# Mutating a minibinder against a DUF86 domain-containing protein

The starting design is a 63-residue, three-helix minibinder that lies against a DUF86 domain-containing protein from Bacteroidota.

Target sequence: MNAETNKYLFDIQASIDTIISHLDGVTDLQHYKKDAKTIDAVERRLAIIGEALWKADKINNTLPITNKIKIIGLRHILVHDYDLIDDEAIWTICKKYLPVLKTEVMDILSKQ

Starting design: NYSDEEKRKNFKEFVAVFDEHEAEEDEALASGDPELKKAFFDEMREKLPPPFRNIIAALKADL

A model of the two together, with the target as the first chain:
């Protein structure tokens, strides 16, 4: 595995763990929606994840990551078209898609 | 401007359209063939809710 690709995969892993830390103690969607600081921090980390995945994909387009286009597309939404997505969608991404991505990234890195 | 309900509906449709075309996505991206990529992104643009069509142009440039 290319060392630069590994760097981006580590950045994704660290950013997911940071989101998990931000969401620690945030028990449900209603608490999340009222927490502007957490919302801003999570959205920033999701944009970092999308950019890191795009850069990793540019180096190696065969990485076994599901939802790749959706994750890269999310960065475009968050940076340029934020009025297309609401806090519930972000919450769903964090709860449903990030665990899958974390597992996939860990699996890739474990095979080095 | 979109209501929260409209945003949620449109985002769910965005996800569903890509999920329904996962095999075509994989083939287009893995092939490196510009014509397969173009066909895939043209189809996604047609099937997505209108607010998400600009994102397809950005994704096409990225991928």
């Amino acid at each position: 595995m290319n060392a630069e690709t590994n760097k981006y995969l580590f950045d994704i892993q660290a950013s997911i763990d940071t989101i998990i830390s931000h969401l620690d103690g945030v028990t449900d969607l209603q608490h999340y929606k009222k927490d502007a600081k957490t919302i801003d921090a999570v959205e920033r980390r999701l944009a970092i994840i999308g950019e890191a995945l795009w850069k990793a994909d540019k180096i190696n387009n065969t990485l076994p990551i599901t939802n790749k286009i959706k994750i890269i597309g999310l960065r475009h939404i968050l940076v340029h078209d934020y009025d297309l997505i609401d806090d519930e969608a972000i919450w769903t991404i964090c709860k449903k898609y990030l665990p899958v991505l974390k597992t996939e990234v860990m699996d890739i890195l474990s095979k080095q | 401007n979109y209501s929260d309900e409209e945003k949620r509906k449109n985002f769910k449709e965005f996800v569903a359209v890509f999920d329904e075309h996962e095999a075509e996505e994989d083939e287009a991206l893995a092939s490196g063939d510009p014509e397969l990529k173009k066909a895939f992104f043209d189809e996604m643009r047609e099937k997505l809710p209108p607010p998400f069509r600009n994102i397809i142009a950005a994704l096409k440039a990225d991928l």

All structures and effects described here are computer predictions, and none has been confirmed by experiment.

The binder's Phe18, Glu25, Leu29, Phe40, Phe41, Leu59 and Leu63 gather around the target's Ile69. Nearby, the target's Lys70 lies against the binder's Phe14, Val15 and Phe18 and pairs with its Asp19. The binder's Tyr2, Lys7, Phe11, Phe52 and Ile55 cover a second patch, which includes the target's Ile77, Leu84, Ile85, Ala89 and Ile93. Each variant is built on the current lead, initially this design, and compared with it.

## Tyrosine in place of Asp19

Tyrosine in place of Asp19, in the binder's first helix, is predicted to destabilize the complex. Aspartate forms a salt bridge with the target's Lys70, which a neutral aromatic ring cannot do. The variant has no reliable pose, so lost charge and added bulk are both possible causes. Asp19 stays.

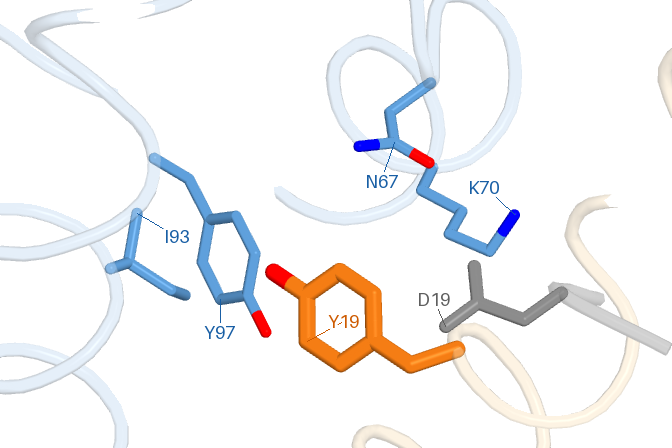
Tyrosine (orange) in place of the binder's Asp19 (gray), with the target's Asn67, Lys70, Ile93 and Tyr97 in blue. Here and below, any dashes link polar atoms that lie close in one sampled model; only those that persist from model to model count as bonds in the text.

## Glutamate in place of Leu29

With glutamate in place of Leu29, also in the first helix, the complex is predicted to be less stable. Leucine rests against the target's Ile69, and a carboxylate probably suits that hydrophobic neighbor poorly. The variant's placement is uncertain, and it is dropped.

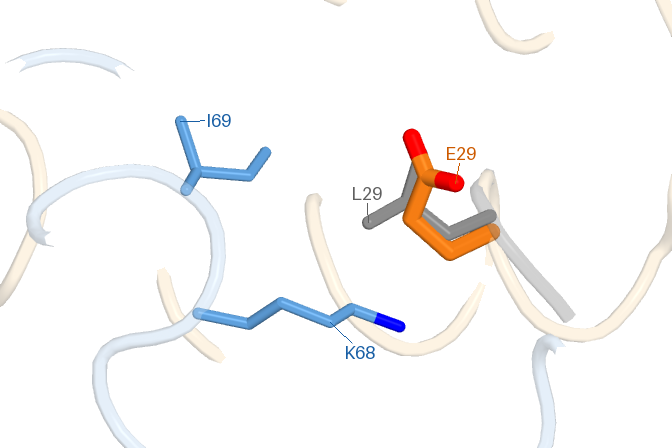
Glutamate in place of Leu29, overlaid on the earlier design's pose, with the target's Lys68 and Ile69.

## Proline in place of Phe11, glutamine in place of Asp62

Proline in place of Phe11 and glutamine in place of Asp62 are together predicted to destabilize the complex. Phe11, in the first helix, covers the target's Ile85, Ala89 and Ile93. Asp62, in the third, hydrogen-bonds with the target's Trp54 and His76. Proline tends to break helices and glutamine removes a charge, so either could be responsible. No dependable pose emerges, and neither is kept.

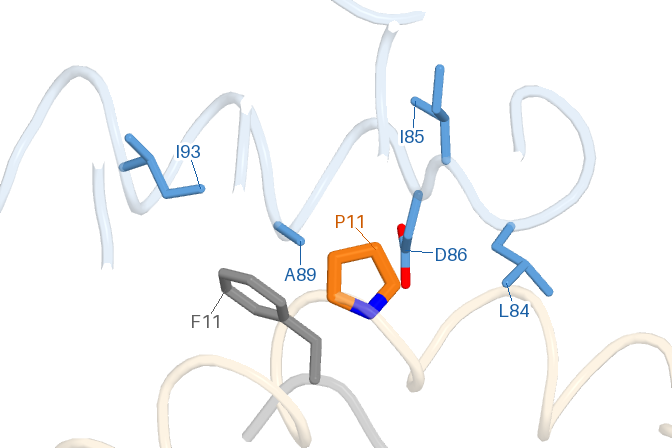
Proline in place of Phe11, with the target's Leu84, Ile85, Asp86, Ala89 and Ile93.

## Glutamate in place of Arg8

Glutamate in place of Arg8, early in the first helix, leaves predicted stability about the same. A salt bridge with the target's Glu88 gives way to neighboring negative charges. Tolerance of this reversal suggests that the bridge contributes little. The current lead stands.

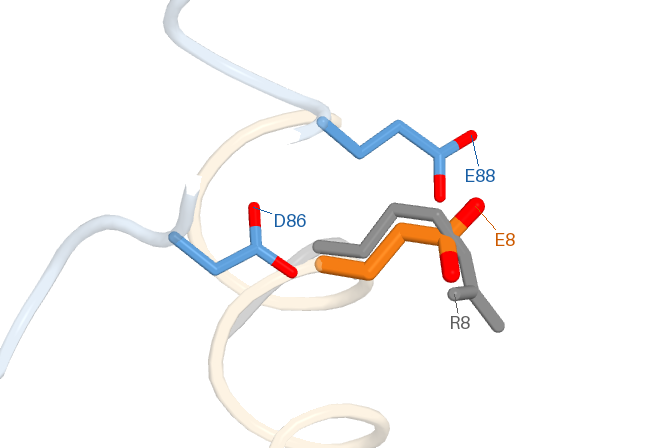
Glutamate in place of Arg8, with the target's Asp86 and Glu88.

## Glutamine in place of Asp19

Glutamine in place of Asp19 is predicted to destabilize the complex. Its position on the target is unresolved, and it is set aside. Glutamine is polar and slimmer than tyrosine, but likewise cannot form a salt bridge with the target's Lys70, so the missing charge is a plausible shared cause.

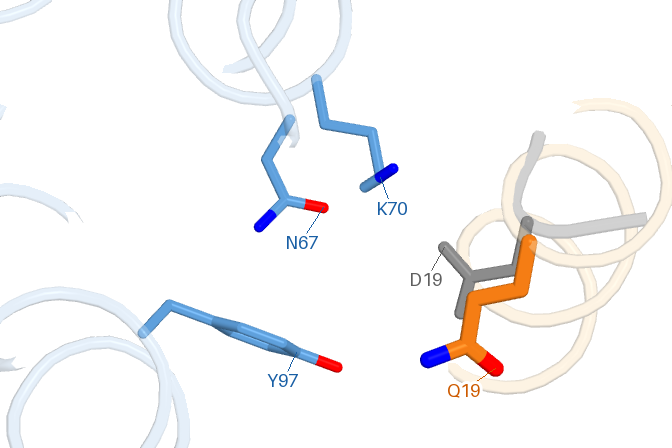
Glutamine in place of Asp19, with the target's Asn67, Lys70 and Tyr97.

## Alanine in place of Leu63

Predicted stability falls with alanine in place of Leu63, the binder's C-terminal residue. Leucine helps enclose the target's Ile69, and a methyl group is probably too short to do so, though the variant yields no trustworthy pose to check. Leu63 remains.

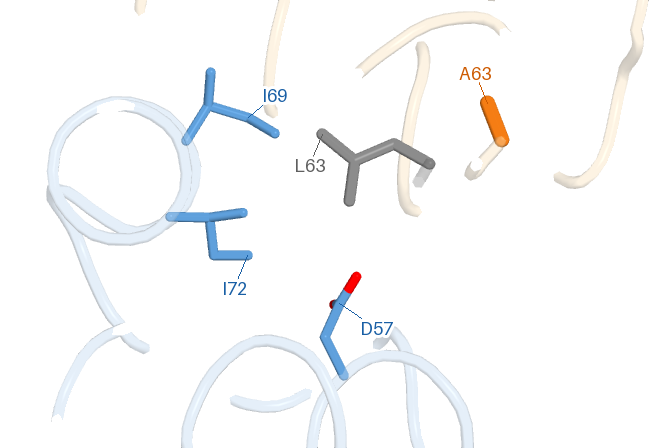
Alanine in place of Leu63, with the target's Asp57, Ile69 and Ile72.

## Lysine in place of Arg8

Lysine in place of Arg8 has essentially no predicted effect on stability. It preserves the salt bridge with the target's Glu88 and also lies against that residue, while the binder's Val15 loses touch with the target's Lys70. Charge seems to matter little at position 8, and the mutation is not adopted.

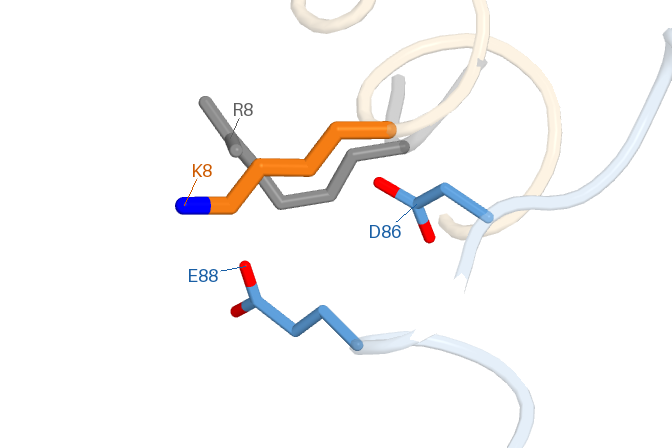
Lysine in place of Arg8, with the target's Asp86 and Glu88.

## Aspartate in place of Phe11, phenylalanine in place of Leu29

Combining aspartate in place of Phe11 with phenylalanine in place of Leu29 is predicted to destabilize the complex. The first puts a charge where a ring covered the target's Ile85, Ala89 and Ile93, and the second enlarges a neighbor of the target's Ile69. Burying aspartate is likely costly, but the pose is uncertain and the effects cannot be separated. Both are discarded.

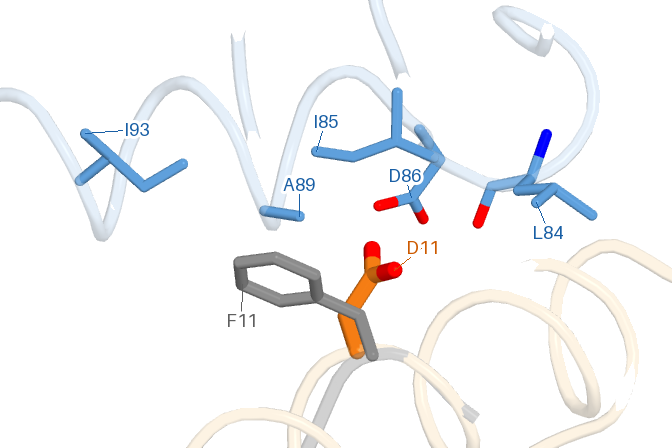
Aspartate in place of Phe11, overlaid on the earlier design's pose, with the target's Leu84, Ile85, Asp86, Ala89 and Ile93.

## Histidine in place of Arg8, isoleucine in place of Pro34

Histidine in place of Arg8, together with isoleucine in place of Pro34, is predicted to stabilize the complex. Histidine rests against the target's Glu88 without the salt bridge. Position 34, in the second helix, has no consistent target contact before or after.

Elsewhere, the binder's Glu25 gains a hydrogen bond to the backbone of the target's Ile69, and its Leu29 and Ile55 reach the target's Lys68 and Gly73, respectively. The binder's Ala58 and Asp62 lose contacts with the target's His76, and its Leu59 leaves Gly73. The binder may be seated a little differently, but neither mutation can be credited alone. This variant becomes the current lead.

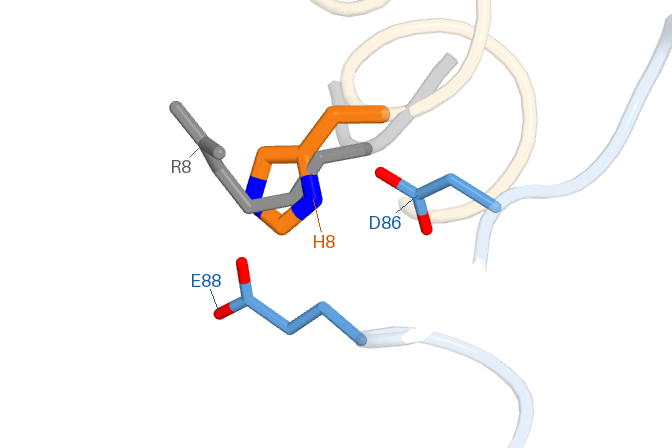
Histidine in place of Arg8, with the target's Asp86 and Glu88.

## Aspartate in place of Glu25

Aspartate in place of Glu25, in the first helix, is predicted to destabilize the complex greatly. Glutamate leans on the target's Ile69 and hydrogen-bonds to the backbone of Lys68 and Ile69. Aspartate has the same charge but is one carbon shorter, so it may not reach. No credible pose results, and Glu25 stays.

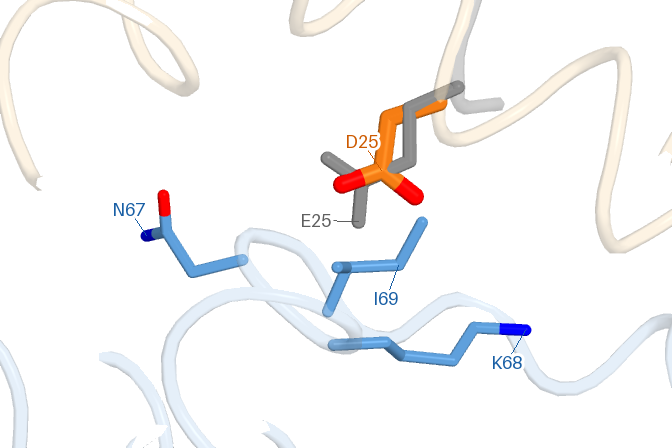
Aspartate in place of Glu25, with the target's Asn67, Lys68 and Ile69.

## Valine in place of Phe11

A large loss of stability is predicted for valine in place of Phe11. Although hydrophobic, valine is probably too short to cover the target's Ile85, Ala89 and Ile93, and its branched shape suits helices poorly. The variant cannot be placed reliably and is dropped.

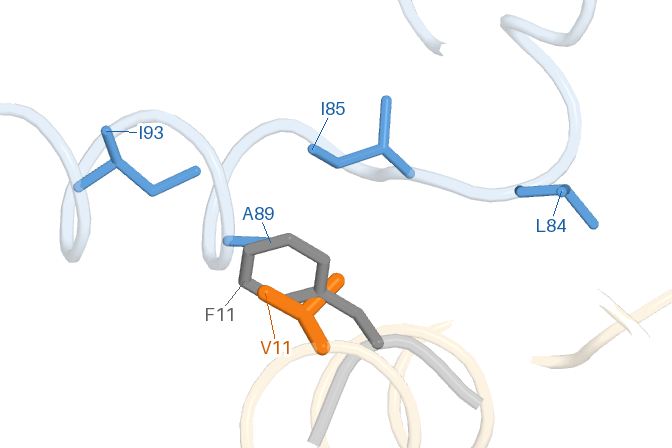
Valine in place of Phe11, with the target's Leu84, Ile85, Ala89 and Ile93.

## Phenylalanine in place of Glu22

Phenylalanine in place of Glu22, in the first helix, is predicted to destabilize the complex severely. Glutamate only grazes the target's Thr66 and Asn67, so its contacts do not explain the size of the effect. A ring might crowd this polar loop, but the pose is too uncertain to tell. Glu22 is retained.

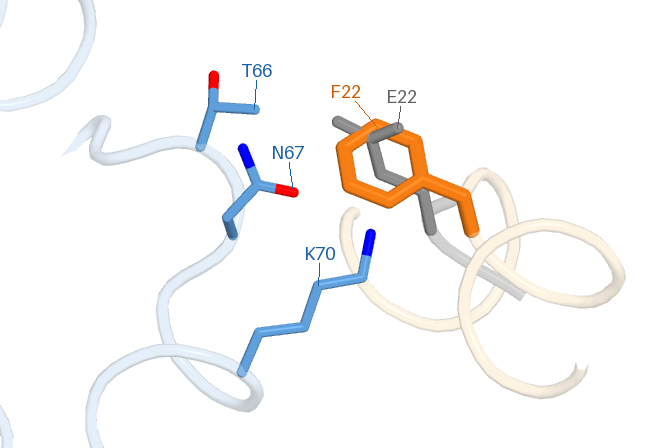
Phenylalanine in place of Glu22, with the target's Thr66, Asn67 and Lys70.

## Tyrosine in place of Asp62

With tyrosine in place of Asp62, the complex is predicted to lose stability. In the current lead, aspartate lies against and hydrogen-bonds with the target's Trp54, while its backbone bonds to the target's Lys58. A compact acid may fit here better than a bulky ring, though the variant's pose is unresolved. Asp62 stays.

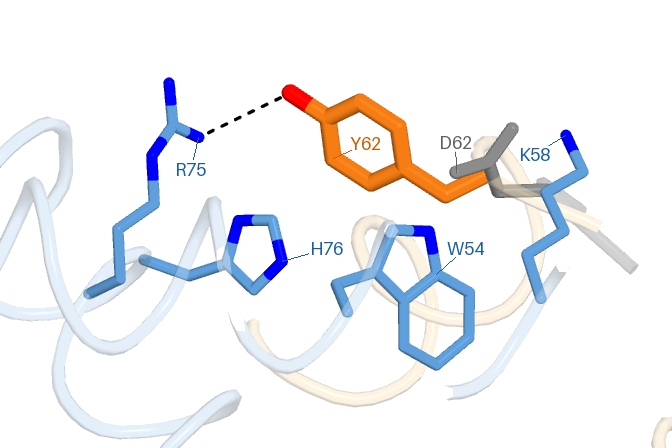
Tyrosine in place of Asp62, with the target's Trp54, Lys58, Arg75 and His76.

## Glutamine in place of Glu25, asparagine in place of Ala30

Glutamine in place of Glu25 and asparagine in place of Ala30 together leave predicted stability roughly unchanged. Glutamine keeps the backbone bonds to the target's Lys68 and Ile69 and also touches Asn67, suggesting that reach matters more than charge. At position 30, alanine merely brushes the target's Asn61, whereas asparagine hydrogen-bonds to Lys68 and the backbone of Ile65. The binder's Asp19 and Asp26 also gain hydrogen bonds, and its Ile55 leaves the target's Gly73. The added bonds bring no clear benefit, and neither mutation is kept.

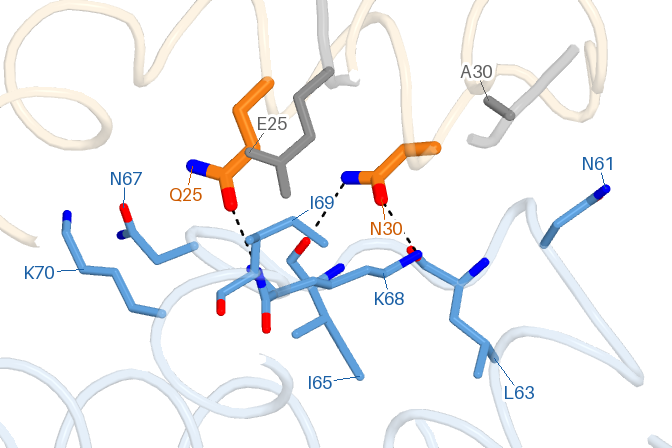
Glutamine in place of Glu25 and asparagine in place of Ala30, with the target's Asn61, Ile65, Asn67, Lys68 and Ile69 among the residues drawn.

## Tyrosine in place of Glu25

Tyrosine in place of Glu25 is predicted to destabilize the complex. Its rigid ring probably cannot present a hydrogen-bonding group to the backbone of the target's Lys68 and Ile69 as glutamate and glutamine do. There is no dependable pose, and the current lead stands.

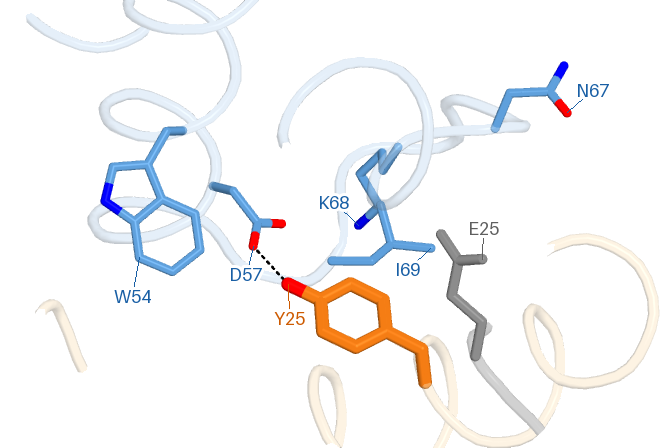
Tyrosine in place of Glu25, with the target's Trp54, Asp57, Asn67, Lys68 and Ile69.

## Tyrosine in place of Phe41, glutamine in place of Arg53

Stability is predicted to drop with tyrosine in place of Phe41 and glutamine in place of Arg53. Phe41, in the second helix, contacts the target's Trp54 and Ile69, while Arg53, in the third, has no lasting target contact. A buried hydroxyl could be costly, but so could a change within the binder's fold. The pose is uncertain, and both mutations are dropped.

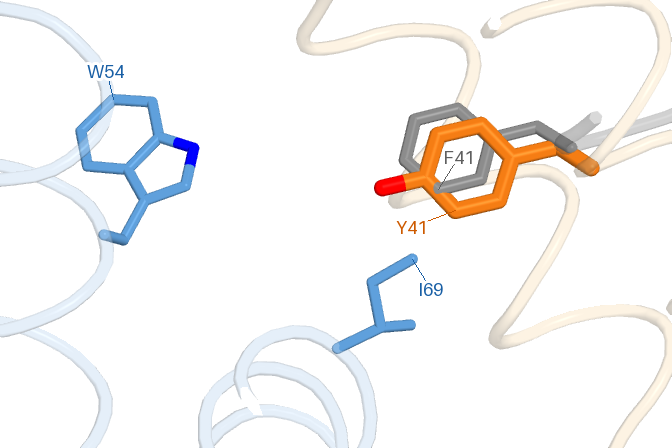
Tyrosine in place of Phe41, with the target's Trp54 and Ile69.

## Tyrosine in place of Phe11

Tyrosine in place of Phe11 is predicted to be about neutral for stability. The ring still covers the target's Ile85, Ala89 and Ile93, and the hydroxyl appears to be tolerated without adding anything. The current lead keeps Phe11.

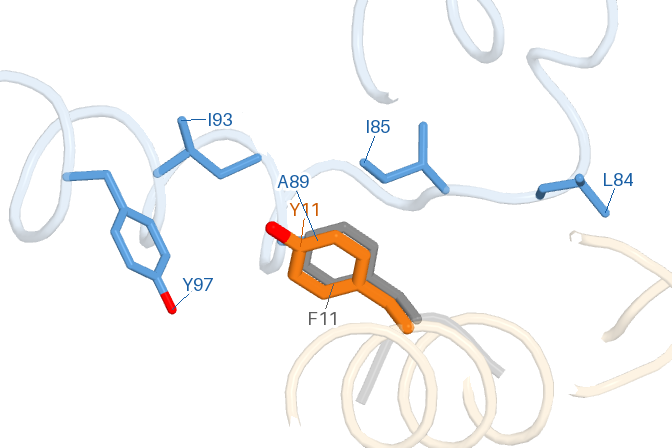
Tyrosine in place of Phe11, with the target's Leu84, Ile85, Ala89, Ile93 and Tyr97.

## Methionine in place of Phe11

Methionine in place of Phe11 is predicted to stabilize the complex greatly. It keeps contact with the target's Ile85 and Ala89 and trades Ile93 for Asp86. The binder's His8, Phe14 and Val15 gain contacts with the target's Asp86, Gly73 and Tyr97, respectively, while its Phe18 leaves Lys70 and its Ile55 leaves Gly73. Longer than valine and more flexible than a ring, methionine may fill the patch while letting the first helix settle. This variant becomes the current lead.

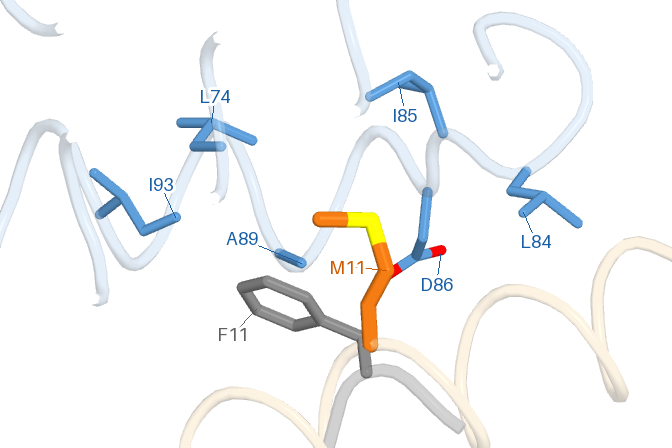
Methionine in place of Phe11, with the target's Leu74, Leu84, Ile85, Asp86, Ala89 and Ile93.

## Tryptophan in place of Leu29

A large gain in stability is predicted for tryptophan in place of Leu29. Like leucine, it rests on the target's Lys68 and Ile69, and it adds a hydrogen bond to Asp57. The binder's Phe18 regains the target's Lys70, its Asp19 and Glu22 engage Asn67, and its Leu63 loses a contact with Trp54. Indole combines a broad nonpolar face with a hydrogen-bond donor, a pairing that probably suits this site and that neither glutamate nor phenylalanine offers. The mutation is kept.

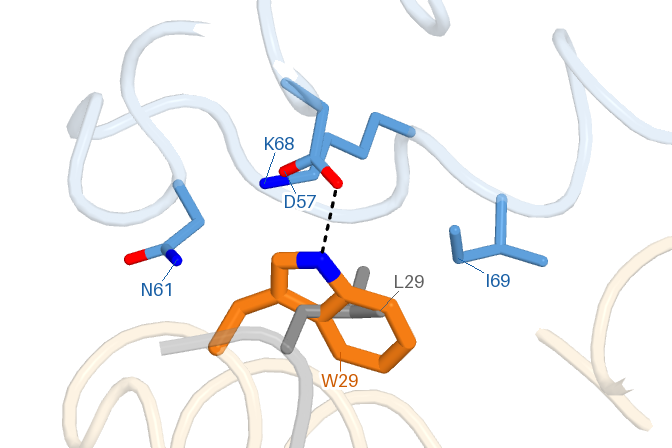
Tryptophan in place of Leu29, with the target's Asp57, Asn61, Lys68 and Ile69.

## The final design and what the target favors

The best design carries His8, Met11, Trp29 and Ile34. Its interface is modelled with confidence, and the complex is predicted to be far more stable than the starting one.

Final design: NYSDEEKHKNMKEFVAVFDEHEAEEDEAWASGDIELKKAFFDEMREKLPPPFRNIIAALKADL

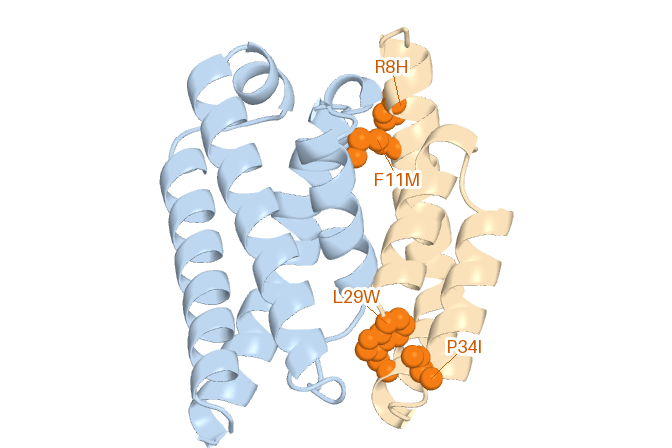
The final complex, with the target in pale blue, the binder in pale orange and the side chains that differ from the start as orange spheres.

The predictions favor a hydrophobic enclosure around the target's Ile69, formed by the binder's Phe18, Phe40, Phe41 and Trp29, the last also bonding to the target's Asp57. Beside it, they favor a side chain of glutamate or glutamine length at binder position 25 to reach the target's backbone. Aspartates are favored at 19, facing the target's Lys70, and at 62, by its Trp54 and Lys58. Over the target's Ile85 and Ala89, position 11 does best with long, flexible methionine and tolerates aromatic rings. The binder's Tyr2, Phe52 and Ile55 cover the neighboring Leu84 and Ile77, though they were never varied.

The predictions disfavor shortening to valine at 11, aspartate at 25 or alanine at 63, placing an acid at 29, and introducing rings at 19, 22, 25 or 62. Charge at position 8 appears to matter little, and extra hydrogen bonds do not by themselves ensure a predicted gain.